Designing a minibinder against an acyl-CoA thioesterase

A glutamine projects from a helix of our target, an acyl-CoA thioesterase from Micrococcales, offering an amide that can both donate and accept hydrogen bonds. Around it lie small nonpolar side chains, leucines and arginines. The binder is a 91-residue protein that approaches this surface with a β-sheet. All structures and binding changes discussed here come from computation, and none has been measured in the lab.

The target sequence: MTRLTIPVHLRWSDIDAYQHVNNAKIFTILEETRIAAFWDGPAAGGAGRKVFTTGPGSGTNTYIARQEIEYLEPLPYTPGPLAVQLWICHLGGASLDVCYEIDGADGPAVRAMSTMVLVDEVTGRPRRLTAGERAACQPFLDEPVRFRRRRG

The starting binder: SDEALDEALEELSEILKKDDVLAVKPDEATFYFYYDENKNIRGSIELEDDDDDYYFGFVTNIRASDKGNLVAEAEVDDKTYELEFDLSKLR

In silico complex, binder last:
Amino acid sequence: MTRLTIPVHLRWSDIDAYQHVNNAKIFTILEETRIAAFWDGPAAGGAGRKVFTTGPGSGTNTYIARQEIEYLEPLPYTPGPLAVQLWICHLGGASLDVCYEIDGADGPAVRAMSTMVLVDEVTGRPRRLTAGERAACQPFLDEPVRFRRRRG
Amino acid sequence: SDEALDEALEELSEILKKDDVLAVKPDEATFYFYYDENKNIRGSIELEDDDDDYYFGFVTNIRASDKGNLVAEAEVDDKTYELEFDLSKLR
């Protein structure tokens, strides 16, 4: 069970007037985290693994079907990269649930989950994860992120 | 014996040096073996039911049989699954 720690560089446009990361921009940060974790792999200097090959001409696209996010504390600007924890909490036939946590100064600041769907580029329909893709994801499986609203 | 387990784990380690994850599928379950962040060998189990739902668990015990085969035990919910396999047949 391994949770990846992915460094993500902040942009000037990510920061609000109070020098905190804009809440809406956090979804862009999460997207960059997924790309580093599953597409760029170790060759990009990160802890990620190249699990997927997607994009135009690859035969497979990816879509986000669902996202859930909690903002526990404002996330302050830092001059260095933001450390985003990422793991997988579920693999479906054609989908995976990706979990994230970003720490603030005194504990967790952001918790999130994204459901990604793999889609055949030609048919536009969900396509199943290959046996290789399923295997490559196994080391990153862990318990789901804990949202307070989900517990009722 | 401890010596048989050490040999089985060393063989598994050689496989994992070449492949990041070893998958073994005896029936409806698939067992996976890989290194964790501390470079310890870990494993998971994956089940697909008739409705294309997936269930996951973790390997809780790895041992060697009297014949030197690897034996892995895993749990999904309240059920235990066991896999015995000869690593030489996976090469």
């Amino acid at each position: 069970m391994t949770r990846l720690t992915i460094p993500v560089h902040l942009r000037w446009s990510d920061i609000d007037a109070y020098q905190h990361v804009n809440n809406a921009k956090i979804f862009t940060i999460l997207e960059e985290t997924r790309i580093a974790a599953f597409w760029d792999g170790p060759a990009a200097g990160g802890a990620g693994r190249k699990v997927f090959t997607t994009g135009p001409g690859s035969g497979t696209n990816t879509y986000i079907a669902r996202q859930e996010i909690e903002y526990l504390e404002p996330l302050p600007y830092t001059p260095g990269p933001l450390a985003v924890q990422l793991w997988i909490c579920h693999l479906g036939g054609a989908s995976l649930d990706v979990c994230y946590e970003i720490d603030g100064a005194d504990g967790p600041a952001v918790r999130a989950m994204s459901t990604m769907v793999l889609v055949d580029e030609v048919t536009g329909r969900p396509r199943r994860l290959t046996a290789g893709e399923r295997a490559a994801c196994q080391p990153f499986l862990d318990e789901p992120v804990r949202f307070r609203r989900r517990r009722g | 014996s401890d010596e048989a387990l050490d040999e089985a784990l060393e063989e598994l380690s050689e496989i994992l040096k070449k492949d990041d994850v070893l998958a073994v599928k005896p029936d409806e379950a698939t067992f996976y073996f890989y290194y964790d962040e501390n470079k310890n060998i870990r494993g998971s189990i994956e089940l697909e039911d008739d409705d294309d739902d997936y269930y996951f668990g973790f390997v809780t015990n790895i041992r060697a049989s009297d014949k030197g085969n690897l034996v892995a035990e895993a749990e999904v919910d309240d059920k235990t699954y066991e896999l015995e396999f000869d690593l030489s047949k996976l090469r």

That glutamine is the target's Q138. At the start, binder S44 hydrogen-bonds to it, while binder V21, Y32 and Y34 cover the helical stretch of A135, Q138 and P139. Binder E46 and E48 form salt bridges with target R134 and R128, and Y54, F56 and F58 line a further binder strand. Each mutant is compared with the template, meaning the best design so far.

Y54V is predicted to bind much worse. The tyrosine, on the binder's fourth strand, lies against target G92, G93 and R134 and hydrogen-bonds to R128. Valine only grazes target H90, L91 and R134. Glycines leave backbone exposed for a flat ring to cover, and a short branched side chain probably cannot reach it.

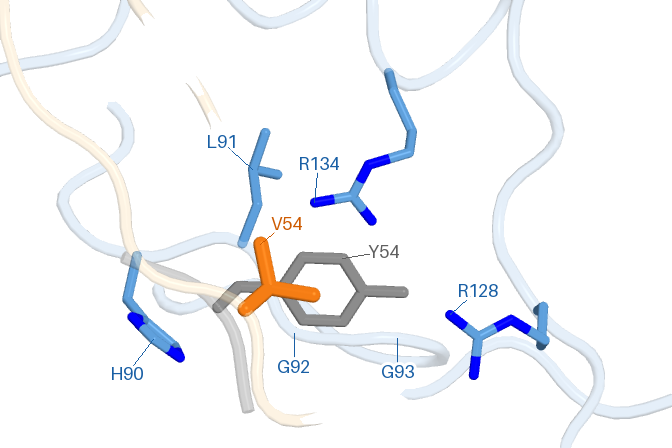
Y54V near target G92, G93, R128 and R134, with the old side chain gray, the new one orange and target residues blue. Dashes in these pictures mark polar contacts in a single prediction; some don't hold up in repeat predictions, and the text doesn't count them.

With D20E, predicted binding is essentially unchanged. The aspartate in this binder loop hardly meets target R49, whereas the longer glutamate forms a salt bridge with it. An exposed ion pair competes with water, which may explain why it earns nothing. The template keeps D20.

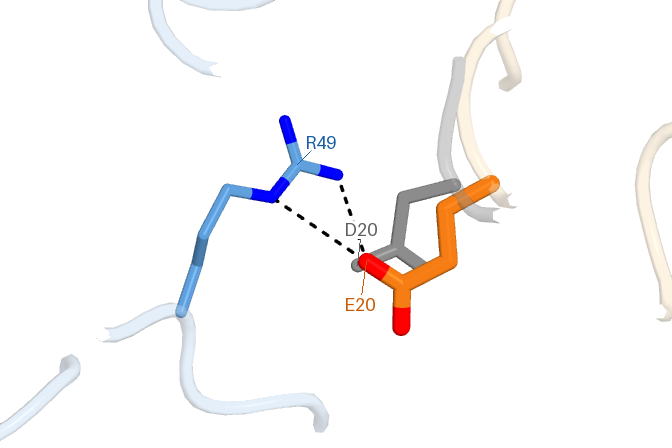
D20E beside target R49.

V21T is expected to reduce affinity. The binder's loop valine rests on target A135 and P139. Threonine stays on A135 and hydrogen-bonds to its backbone and to target R49, but leaves P139. The new polar contacts apparently do not repay the lost nonpolar fit.

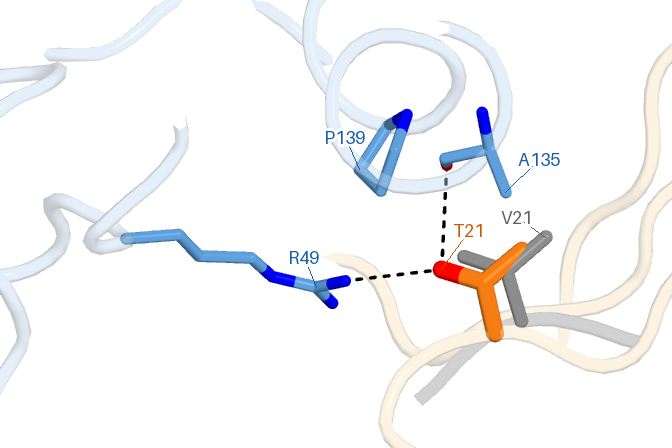
V21T with target R49, A135 and P139.

The modelled interface deteriorates sharply with Y34S. From the binder's second strand, the tyrosine covers target Q138 and P139, while serine touches only P139. Binder E46 gains a hydrogen bond to Q138 and F58 reaches target D142, but these seem poor substitutes for a broad ring against the helix.

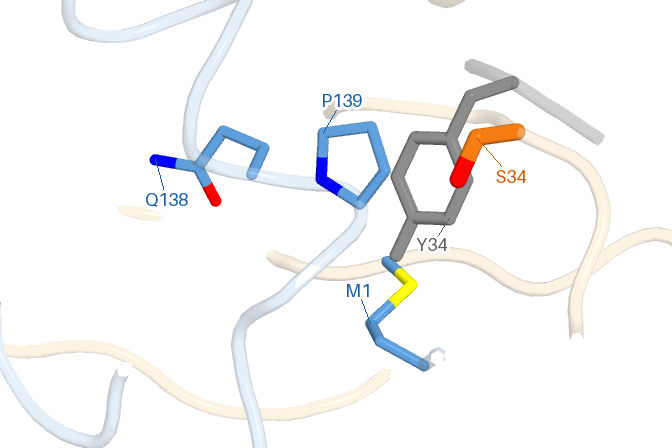
Y34S with target Q138 and P139.

For F56V+F58M, predicted binding is weaker. Both positions are on the binder's fourth strand. Valine at 56 keeps target L141 but loses L91, and methionine at 58 keeps target M1 but loses L141. Thinner coverage of the leucines is a plausible cause, though we cannot divide the effect between the substitutions.

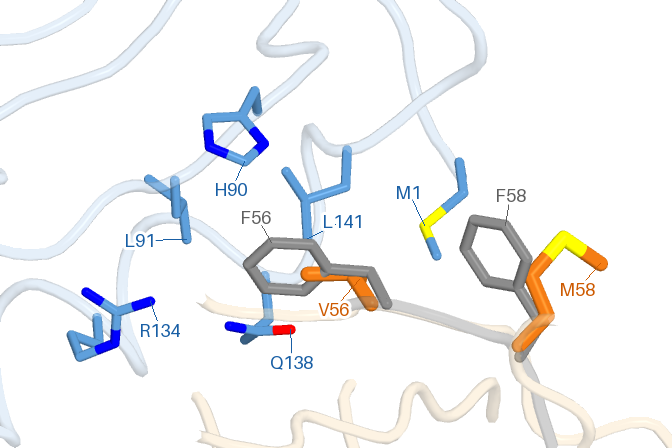
F56V+F58M near target M1, L91 and L141.

D36I+E37Q is predicted to bind far worse, and the model finds no reliable placement for it. In the template, binder D36 ends the second strand with a glancing contact to target T2, and loop residue E37 hydrogen-bonds to that threonine. The mutant removes two negative charges and adds a hydrophobic side chain, but without a trustworthy complex the contacts cannot explain the result.

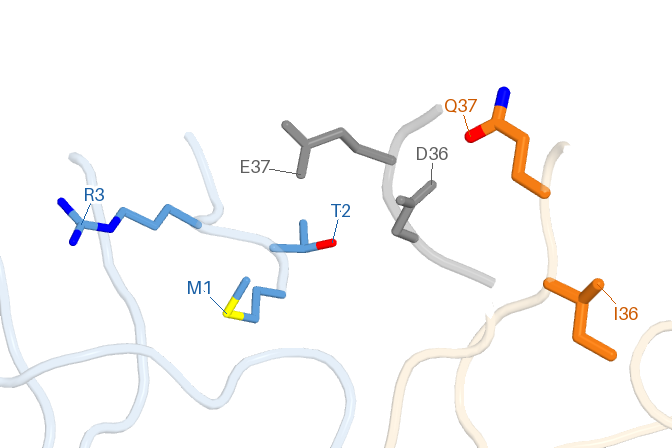
D36I+E37Q laid onto the template's pose, near target M1, T2 and R3.

S44T leaves the modelled interface about as good as before. Serine and threonine, here on the binder's third strand, each offer a hydroxyl that bonds to target Q138. The added methyl brings no evident benefit, and S44 stays.

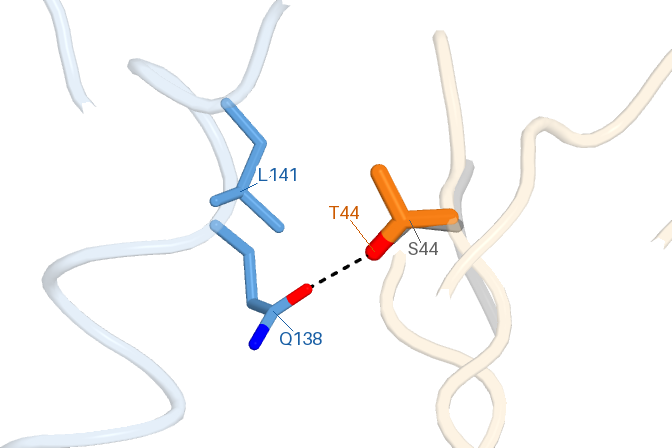
S44T with target Q138 and L141.

E46Y+F56M is expected to reduce affinity greatly, and no dependable binding arrangement emerges. Tyrosine removes the charge that pairs the binder's third strand with target R134, while methionine replaces the ring lying on target L91 and L141. Losing the salt bridge is a reasonable suspect, but either substitution could contribute.

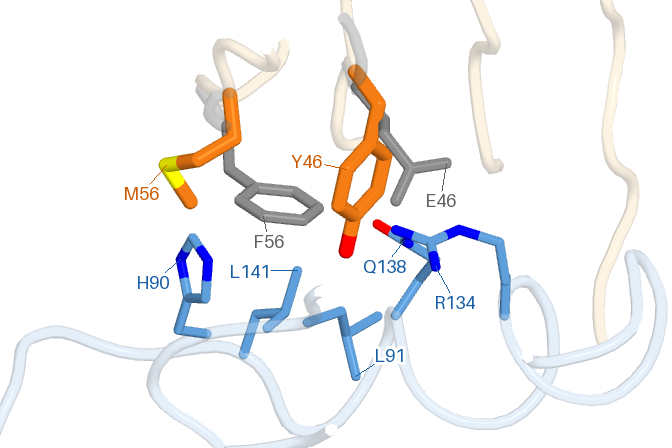
E46Y+F56M superimposed on the template's pose, near target L91, R134 and L141.

With Y32L, predicted binding is much weaker, and the binder's position becomes uncertain. The tyrosine on its second strand lies over target A135 and Q138. Leucine is hydrophobic but shorter, and lacks both the flat face and the hydroxyl, which suggests that nonpolar character alone is insufficient here.

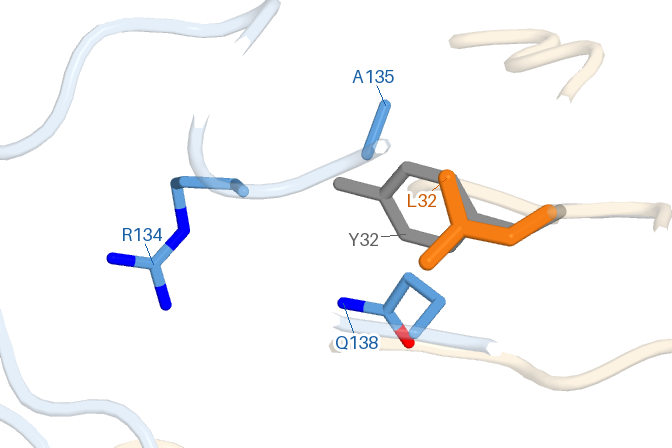
Y32L placed on the template's pose, with target R134, A135 and Q138.

Y54T+F58M makes the modelled interface deteriorate severely. Binder T54 hydrogen-bonds to the backbone of target L91 but gives up the tyrosine's contacts with G92, G93, R128 and R134. Binder M58 again touches target M1 without L141. The loss at 54 echoes Y54V, although this pair does not isolate it.

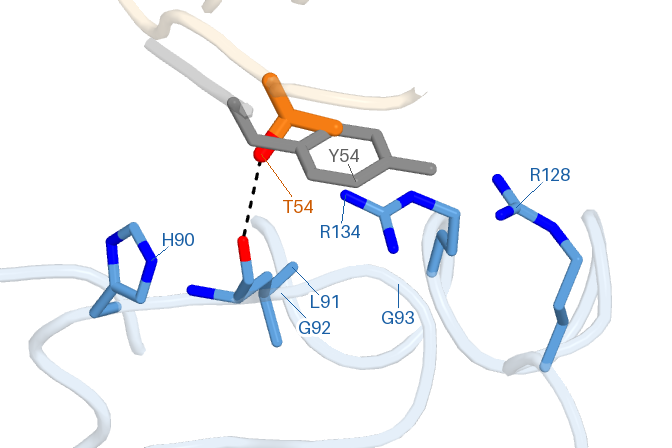
Y54T near target L91, G92, G93, R128 and R134.

E37Q+F56N is predicted to bind better. In the binder loop, Q37 trades the glutamate's hydrogen bond to target T2 for packing against T2 and L4. On the fourth strand, N56 keeps contact with target L141 and hydrogen-bonds to the backbone of L91, something phenylalanine's side chain cannot do. Binder Y34 also gains a bond to the backbone of target Q138, and F58 reaches D142.

A small amide may suit position 56 because the target presents polar backbone there alongside its leucines. Neither substitution can claim the gain alone, but E37Q is evidently compatible with a good modelled interface, which casts suspicion on D36I in the earlier pair. This mutant becomes the template.

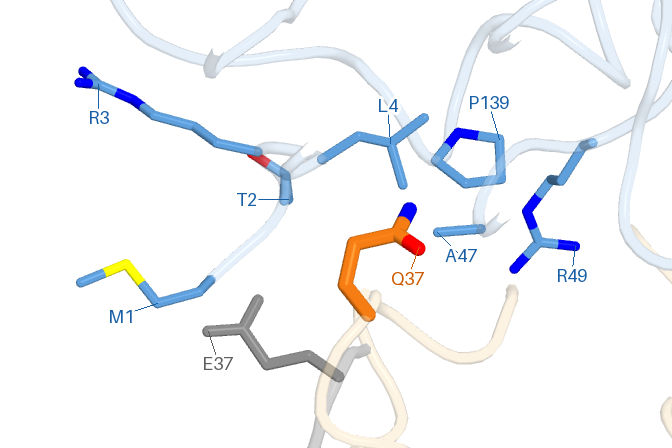
E37Q near target T2, L4, R49 and P139.

E46D is expected to enhance affinity further. The binder's aspartate keeps the salt bridge to target R134 with a side chain one methylene shorter. The new contacts appear elsewhere: the backbone of binder D52 hydrogen-bonds to target R128, and binder D53 and N56 both bond to target H90. The shorter side chain may let the neighboring strand settle closer to the target. The template now carries E37Q+E46D+F56N.

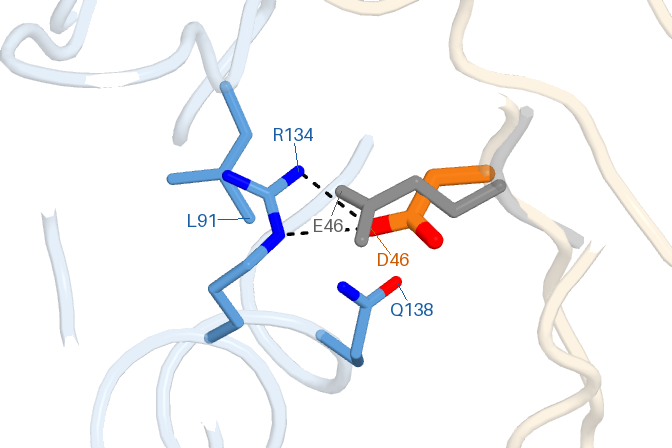
E46D with target L91, R134 and Q138.

On this template, S44T is predicted to bind worse. The binder's threonine keeps the hydrogen bond to target Q138 and now also presses on L141. Since the same substitution was neutral earlier, the revised interface may have less room for its methyl group. An added contact need not be a favorable one.

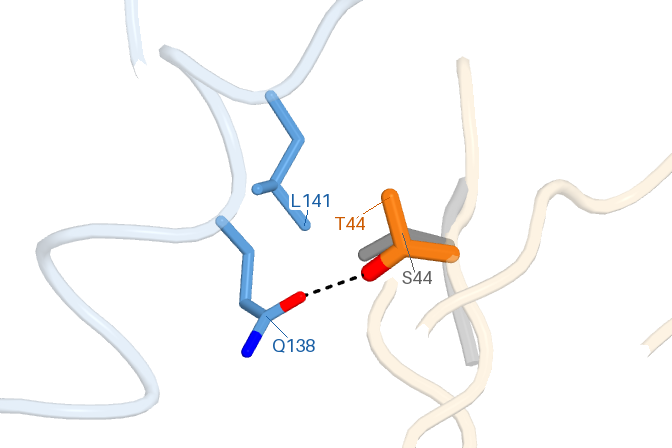
S44T beside target Q138 and L141.

When Y34S is made on the current template, predicted binding is far weaker. Serine retains target P139 but loses both the packing on Q138 and the bond to its backbone. The links from binder D52 and D53 to target R128 and H90 also vanish, while the backbone of binder Q37 gains a bond to target T2. The ring therefore seems important in both settings, perhaps helping to orient the whole sheet.

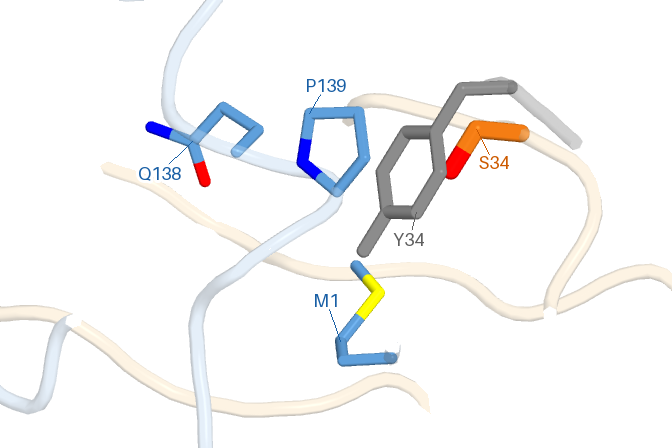
Y34S beside target Q138 and P139.

The modelled interface deteriorates with D20E+S44T. Binder D20 already forms a salt bridge with target R49 in this template, so glutamate adds only some packing. Binder T44 again touches target L141 while bonding to Q138, and the hydrogen bonds from binder D52 and D53 are lost. S44T alone is unfavorable here and could account for the result.

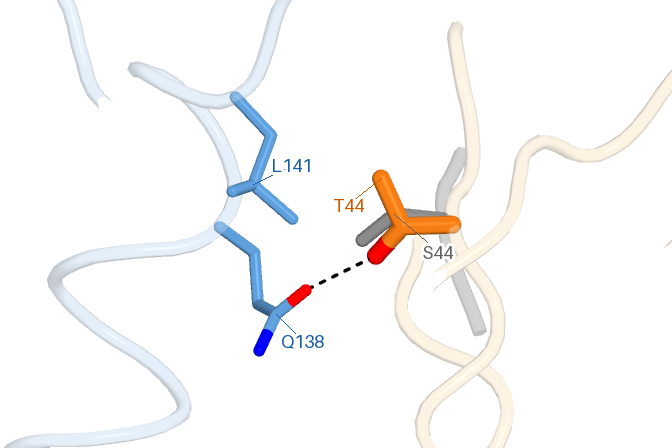
S44T with target Q138 and L141.

V21M is expected to reduce affinity substantially. Methionine meets the same target residues as the binder's valine, A135 and P139, yet the distant bonds from binder D52 and D53 disappear. The longer side chain may push the binder out of position. Taken with V21T, this suggests that both size and polarity matter at this loop position.

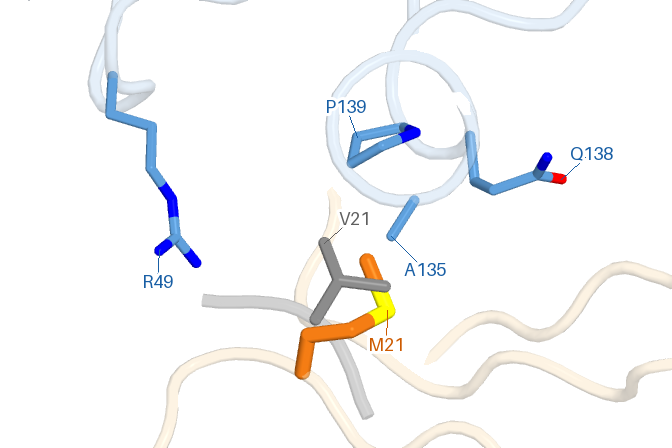
V21M with target R49, A135, Q138 and P139.

K39G+S44T is predicted to bind worse. Neither lysine nor glycine at binder position 39 makes lasting contact with the target, though glycine could loosen the third strand. Binder T44 once more meets target Q138 and L141. Binder Q37 loses its packing on target T2, and D52 and D53 lose their hydrogen bonds. Because S44T is already costly, the effect of K39G remains unclear.

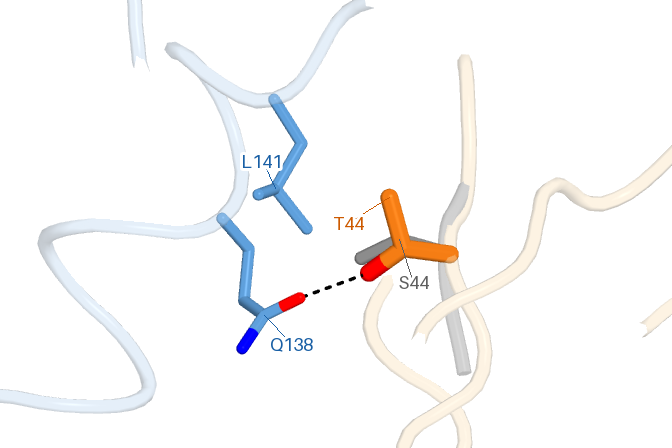
S44T next to target Q138 and L141.

The best design overall is thus the starting binder with E37Q+E46D+F56N. It is predicted to bind far better than the start, and its interface is modelled with confidence.

The final sequence: SDEALDEALEELSEILKKDDVLAVKPDEATFYFYYDQNKNIRGSIDLEDDDDDYYNGFVTNIRASDKGNLVAEAEVDDKTYELEFDLSKLR

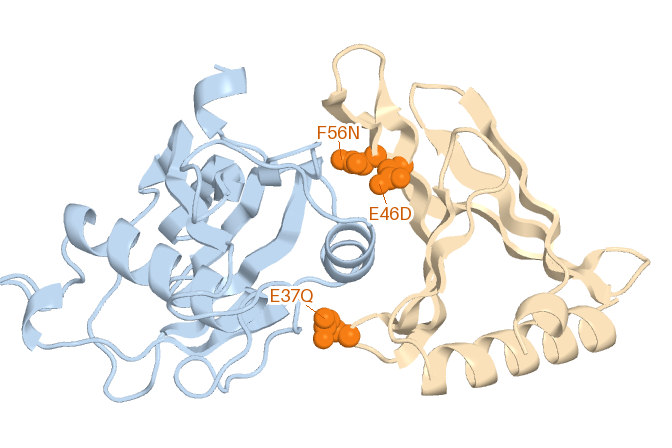
The final complex, with the target pale blue, the binder pale orange and the side chains that differ from the start as orange spheres.

Against this target, the predictions favor broad aromatic side chains at three binder positions: Y32 and Y34 over the helix bearing target Q138, and Y54 over target G92, G93 and R134. They favor a compact nonpolar valine at binder position 21, against target A135 and P139, and a small hydroxyl at 44 to bond with Q138. Acidic binder residues face the target's arginines, with aspartate preferred to glutamate at 46, opposite R134. Asparagine at 56, bonding to target H90 and the L91 backbone, is favored together with glutamine at 37, while binder F58 covers target L141 and D142.

The predictions argue against replacing the three tyrosines with smaller residues, making position 21 polar or longer, and adding a methyl at 44 in the final design. Mutants that remove the acid at 46, put isoleucine at 36 or put methionine at 58 also fare poorly, although each of those changes appears only alongside another. Extra hydrogen bonds are not expected to help when they come at the cost of close packing on the target's helix and glycine loop.